Tuning a minibinder against ribosome-binding factor A

Our starting design is a 91-residue helical minibinder, modelled against bacterial ribosome-binding factor A. Every structure and binding effect here is computed, and none has been measured.

Target: MNGSIRTEKVAQTIRETLMNVLLRDVSDPRLSEVMVTDVKVSKDLHLARVYYDTRDGAALEEKKQKEIEKGLKSATPFLRRKIGEAMATKFTPDLRFERDTHSGEVAHLMSLMDQISHQDTSTSSEE

Starting design: SRRMASAAEALRDQLRKRLSPSAFAELEGVVDDYEGLGPEASTREGVAGFVEELVSRAVENFSPEDLKTALFLIRKFALQAQTILESLENQ

Predicted complex (target, then binder):
């Protein structure tokens, strides 16, 4: 019925919640190395794929990546609780974290600065 | 908005905790000025000016390790700020 609209609203809620939580001082220092960059939610709303990058970017060592993965797994109950609070429902999707190393952290930051300084709703133009 | 003020406070805290004291001192005034903008802090111009000044100061003055940390934290803030700005514009 409202599947695609609900899916996008759920993804937006999860994205905002996780970005806000991970911008703050988290208790697990392994998560201080993590930035959520996007969230995509399955059609049935049972799985959220959470894309993240790290402070080391493409240079991240495998040992340190495994520590980050363990930290994310350990924090999943806490993160799901925060998402559940934000969604005001008892239903919360399972979380799957996927590393998505962008081709350049500086390029990503410059793109963000451009998006921020330019109102990205050209839909306010003629239709 | 209160969400943007909260995000800026979180960024300040992270910069203070994770940068060397001299690097944080370089950025502290920029954060102070931004937090003092009131409603203008939640505009695209206010956010863009803030992010640009943080990046400029870090690139010009920081050691490689402080620069890496600062750019990471500024990216985290910029992503959250963009999300907040889009939300405000859709109200």
């Amino acid at each position: 019925m409202n599947g695609s609209i609900r899916t996008e609203k759920v993804a937006q809620t999860i994205r905002e919640t996780l970005m806000n939580v991970l911008l703050r001082d988290v208790s697990d220092p392994r998560l201080s190395e993590v930035m959520v960059t996007d969230v995509k939610v399955s059609k049935d709303l049972h799985l959220a794929r959470v894309y993240y990058d790290t402070r080391d970017g493409a240079a991240l060592e495998e040992k340190k990546q495994k520590e980050i993965e363990k930290g994310l797994k350990s924090a999943t109950p806490f993160l799901r609780r925060k998402i559940g609070e934000a969604m005001a429902t008892k239903f919360t999707p399972d979380l799957r974290f996927e590393r998505d190393t962008h081709s350049g952290e500086v390029a990503h930051l410059m793109s963000l600065m451009d998006q921020i300084s330019h109102q990205d709703t050209s839909t306010s133009s003629e239709e | 908005s209160r969400r943007m003020a909260s995000a800026a406070e979180a960024l300040r805290d992270q910069l203070r905790k994770r940068l060397s004291p001299s690097a944080f001192a370089e950025l502290e005034g920029v954060v102070d000025d931004y937090e003092g903008l009131g409603p203008e802090a939640s505009t695209r111009e206010g956010v863009a000016g803030f992010v640009e000044e943080l990046v400029s100061r870090a690139v010009e003055n920081f050691s490689p390790e402080d620069l890496k940390t600062a750019l990471f934290l500024i990216r985290k803030f910029a992503l959250q700020a963009q999300t907040i700005l889009e939300s405000l514009e859709n109200q």

The binder's fourth helix lies across the target's strand around M35, with target helices on either side. Its first helix sits by the target's R24 and D25, while its third meets the target's M113 and I116. Each variant is built on, and compared with, the best design so far: the parent sequence.

Introducing K76R is predicted to leave binding about the same. Lysine hydrogen-bonds to the backbone of target L22 and V34 and rests against L23 and M35. Arginine keeps only M35, but new packing elsewhere may compensate. The parent sequence stays.

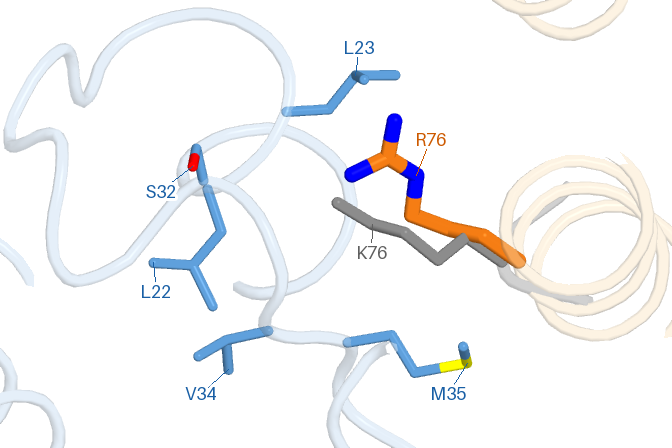
K76R near target L22, L23, V34 and M35, with the old side chain gray, the new one orange and target residues blue. Each close-up shows one of several predicted models, with close polar atoms joined by dashes; the text follows the consensus of the predictions, so the two can differ.

Here's what Q14E does in the model: it lowers affinity. Glutamine grazes target L23, R24 and D25, while glutamate brushes only L23. The binder's K17 also loses its salt bridge to target D25, and K76 its backbone hydrogen bonds. Repulsion from D25 is a plausible cause, and Q14 stays.

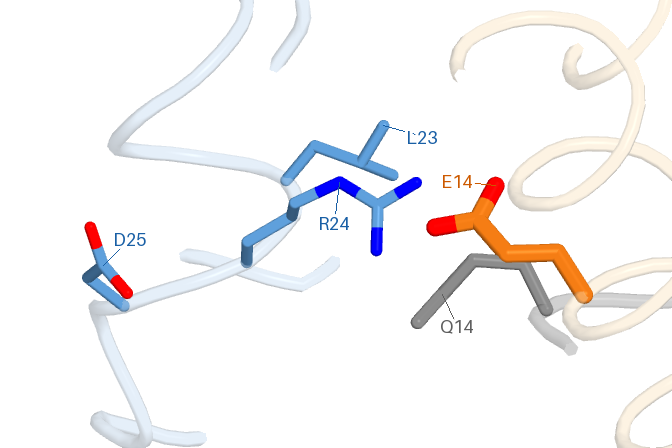
Q14E beside target L23, R24 and D25.

In our computational screen, L71M/L79R/Q80R weakens binding. M71 gains packing against target L109, but R79 gives up target M35, T37 and H108 and sits near the positive R15. R80 loses target M19 and N20. Charge on this largely nonpolar patch may be the trouble, though no single mutation can be blamed. None is kept.

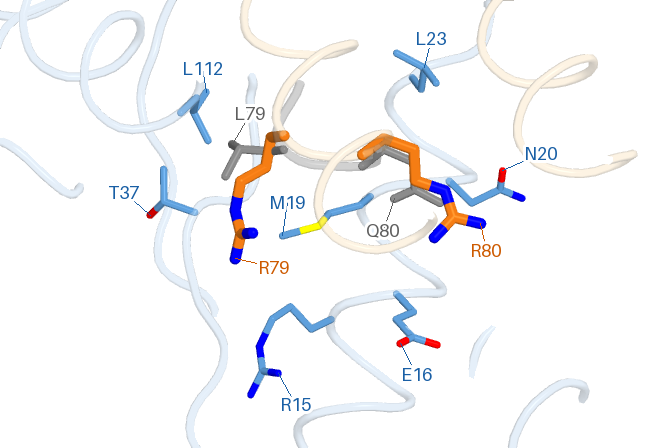
L79R and Q80R near target R15, M19, N20, L23 and L112.

The F72I variant is a drop, with far weaker predicted binding. Phenylalanine lies against target E33, V34, M35, T54 and R55, and with isoleucine the model finds no reliable placement for the binder. A shorter, branched side chain probably cannot cover the same surface.

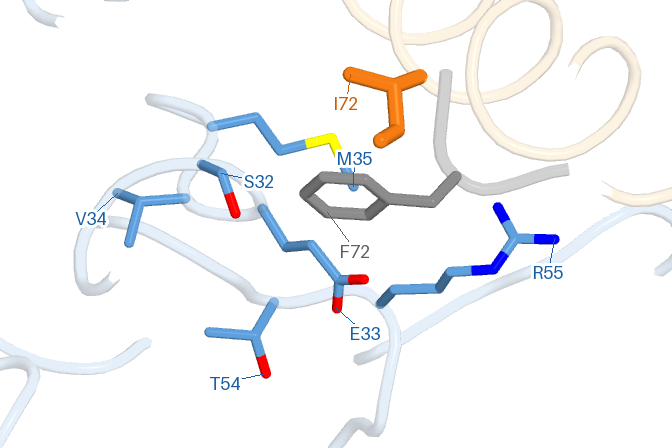
F72I with target E33, V34, M35, T54 and R55.

Introducing A78S/Q80D/S87G is expected to lower binding. S78 still meets target L112, but D80 loses target M19 and N20, and G87 gives up a light touch on target E16. Glycine also tends to loosen helices. These effects can't be separated, and the set is discarded.

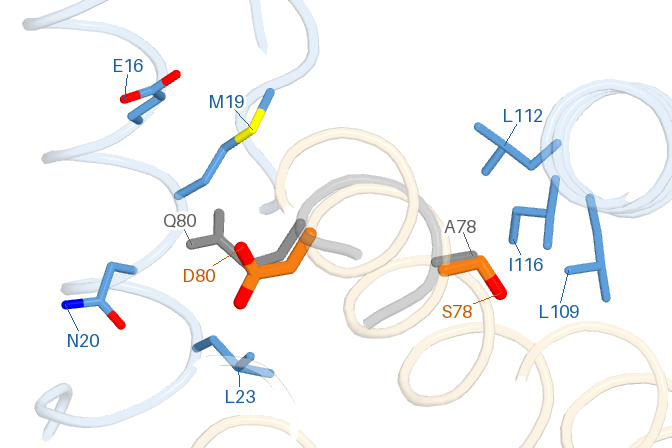
Q80D and A78S near target M19, N20, L23 and L112.

With F72S, computed affinity falls sharply. The ring's broad contact around target M35 is gone, and again no dependable pose emerges. Together with isoleucine, this suggests the site needs a large, flat side chain, so F72 stays.

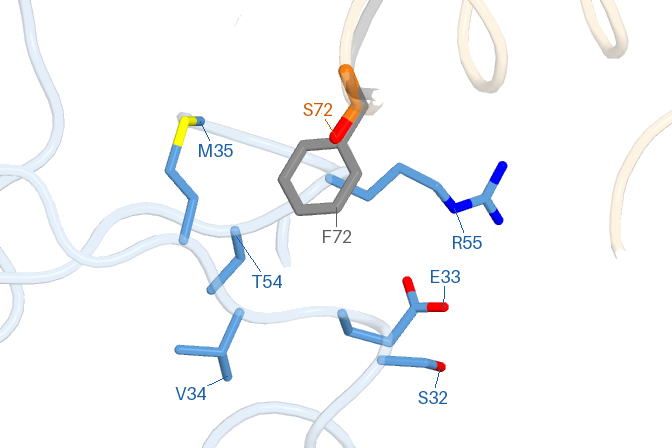
F72S overlaid on the parent sequence's pose, near target E33, V34, M35, T54 and R55.

Our screen predicts that F62P/T69D/Q82K strengthens binding. D69 turns threonine's hydrogen bond with target R55 into a salt bridge. K82 rests against target Q115 and I116 as glutamine did, and loop position 62 has no lasting target contact either way. The binder's V55 and I74 also gain packing against target L109. The charge pair is an appealing explanation, but it is never tested alone. All three mutations enter the parent sequence.

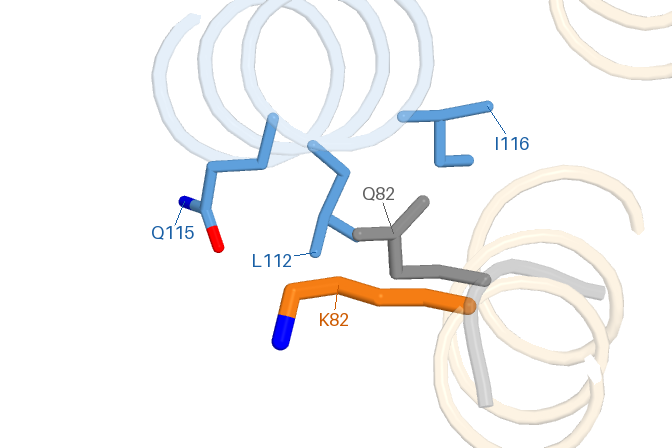
Q82K beside target L112, Q115 and I116.

The L15F variant is a keeper, predicted to bind better. Neither side chain at this first-helix position makes steady contact with the target, so the interface doesn't explain the gain. Better packing within the binder is one possibility. F15 carries forward.

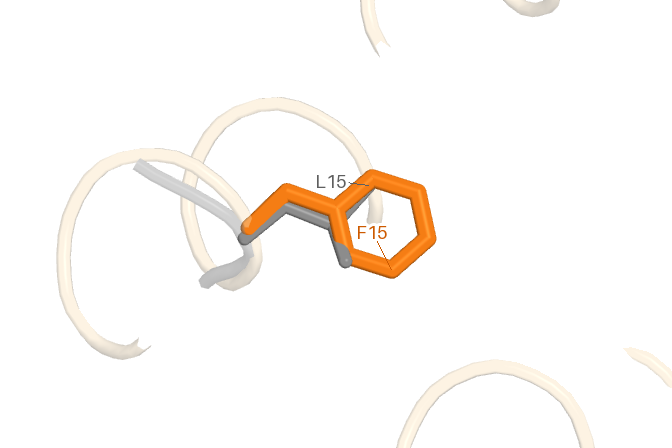
L15F, with no target residue close enough to show.

Introducing I84Y lowers predicted binding. Isoleucine just reaches target E16, while tyrosine makes no lasting contact. Hydrogen bonds from the binder's S6 to target R24, and from Q80 to the backbone of target N20, also disappear. The bulkier ring may nudge its neighbors, and we keep I84.

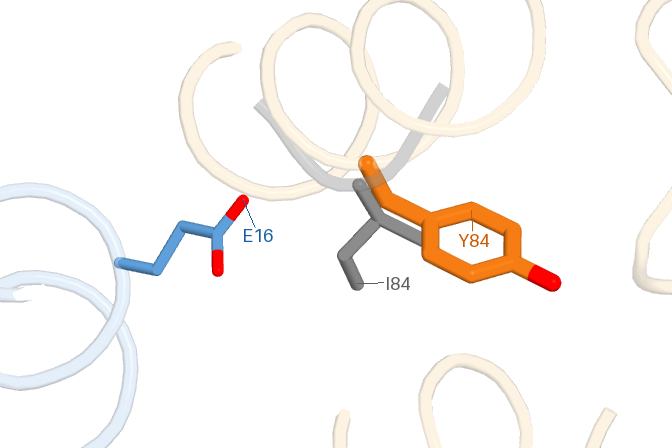
I84Y near target E16.

Here's what R44W does to modelled affinity: it cuts it severely. Arginine hydrogen-bonds to the backbone of target Q115, I116 and H118 and lies along I116, H118 and Q119. With tryptophan, the binder has no trustworthy pose. A rigid, bulky ring may not fit at the end of this target helix, and it is not kept.

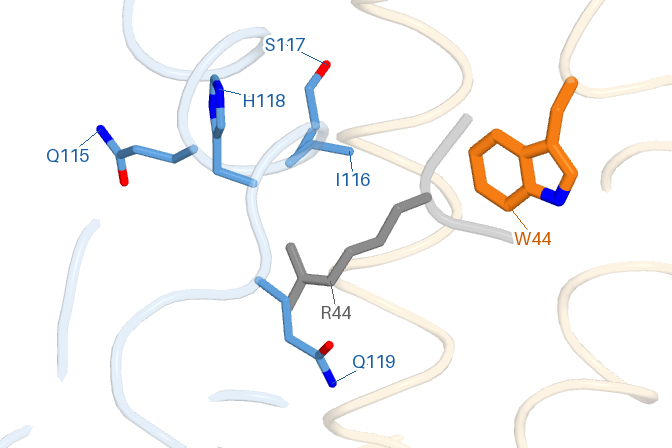
R44W overlaid on the parent sequence's pose, near target Q115 through Q119.

In the screen, E89T is predicted to weaken binding. Glutamate's faint contact with target Q119 disappears, as does the hydrogen bond from the binder's R44 to target Q115. Such small changes don't clearly explain the result. E89 stays.

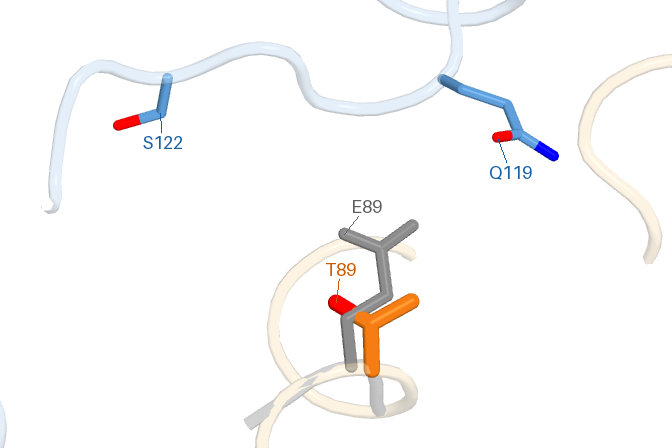
E89T near target Q119 and S122.

The K68D variant is a drop, expected to bind far worse. Lysine lies along target R55, despite their shared charge, and forms a salt bridge with target D56. Aspartate hardly reaches R55, and the binder's E65 loses its own bridge to that residue. Another acid beside E65 and D69, near target D56, probably overloads the area with negative charge.

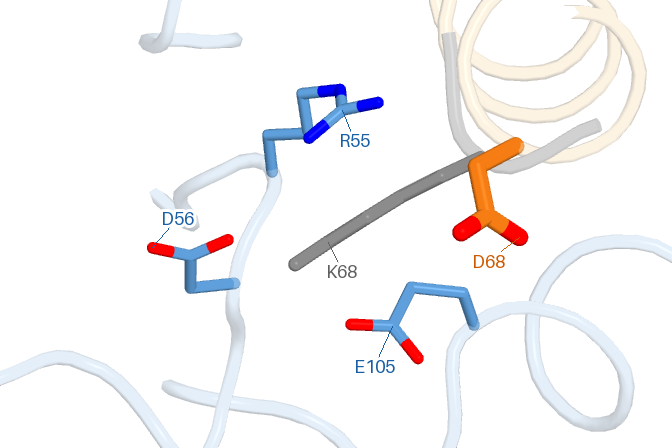
K68D near target R55, D56 and E105.

Introducing F77K is predicted to reduce binding greatly. Phenylalanine only skims target L23, yet lysine leaves the model unable to place the binder reliably. That slim contact can't account for the loss, so F77 may instead support the binder's own fold. It stays.

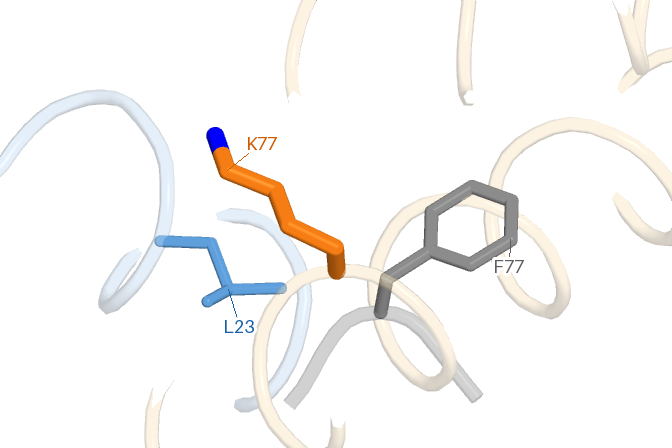
F77K beside target L23.

With L71E, modelled affinity drops steeply. In the current parent sequence, leucine sits against target L109, whereas glutamate meets target E105. Trading a hydrophobic contact for neighboring negative charges is the likely cost, and L71 remains.

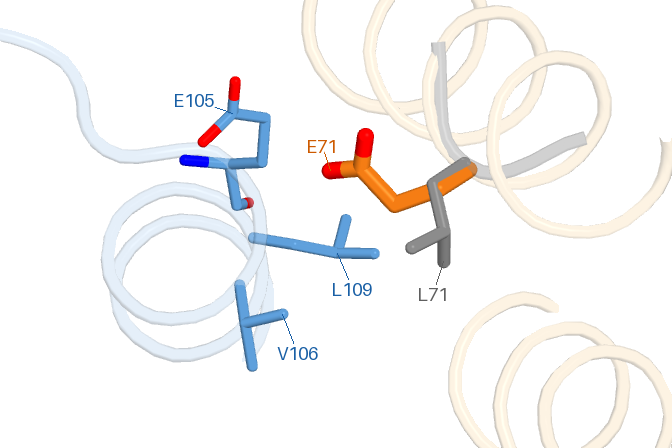
L71E near target E105, V106 and L109.

Our screen predicts that R44S leaves binding roughly unchanged. Serine keeps a hydrogen bond to the backbone of target I116 and gives up arginine's other contacts. Those seem dispensable, which suggests tryptophan's problem is its bulk. With no clear gain, R44 stays.

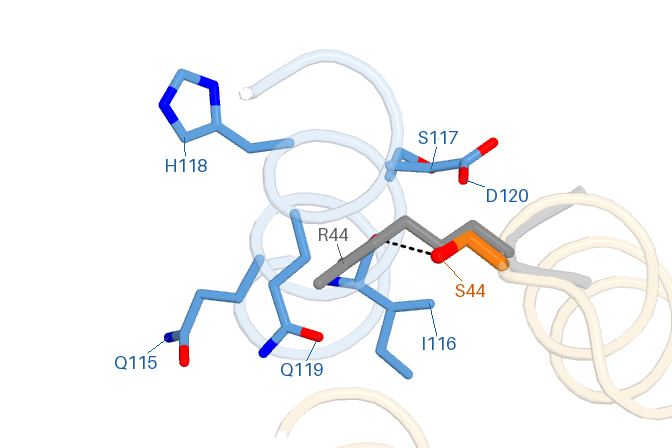
R44S beside target Q115 through D120.

The Q80L variant is a keeper, with far stronger predicted binding. Leucine gives up glutamine's hydrogen bond to the backbone of target N20, but still lies against M19 and N20 and adds E16. The binder's T83 and I84 gain packing against target R15 and E16 respectively, though R18 loses its salt bridge to target E33. A nonpolar side chain seems to suit this surface, consistent with both arginine and aspartate losing M19 and N20. L80 is kept.

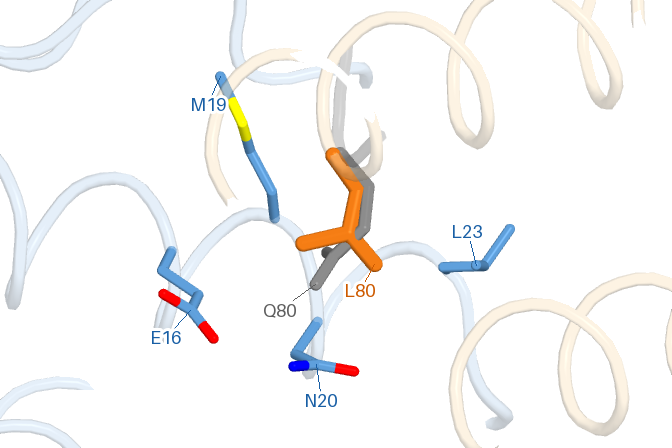
Q80L with target E16, M19, N20 and L23.

The best design overall carries L15F/F62P/T69D/Q80L/Q82K. It is predicted to bind far better than the start, and the model is confident in its interface.

Final design: SRRMASAAEALRDQFRKRLSPSAFAELEGVVDDYEGLGPEASTREGVAGFVEELVSRAVENPSPEDLKDALFLIRKFALLAKTILESLENQ

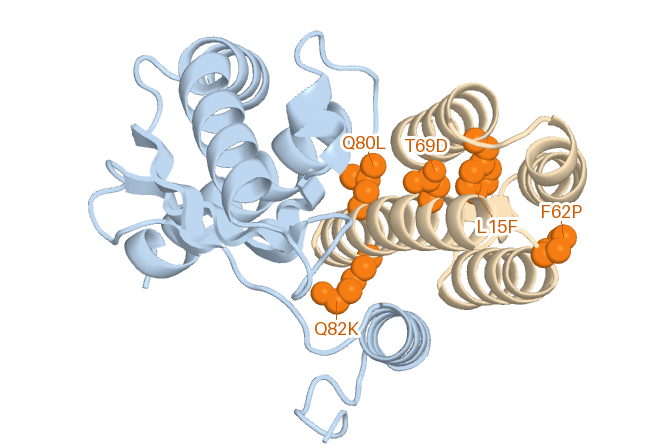
The final complex, with the target pale blue, the binder pale orange and side chains that differ from the start as orange spheres.

So what does this target want? The predictions favor a hydrophobic face on the binder's fourth helix: aromatic F72 over target V34 and M35, L71 against target L109, and L79 and L80 around target M19. They favor matched charges alongside it, especially K68 reaching target D56. The binder's E65 and D69 pair with target R55, and its R75 with target D53, though these pairs are not tested individually. Position 76 accepts lysine or arginine, and position 44 arginine or serine.

The predictions argue against acids at binder positions 14, 68 and 71, all near acidic target residues, and against shrinking F72 or placing large rings at 44 and 84. Charge at 79 or 80 looks unpromising, although that evidence comes from combined mutations. They also favor phenylalanine at 15 and 77, and glutamate over threonine at 89, even though these positions have little or no contact with the target.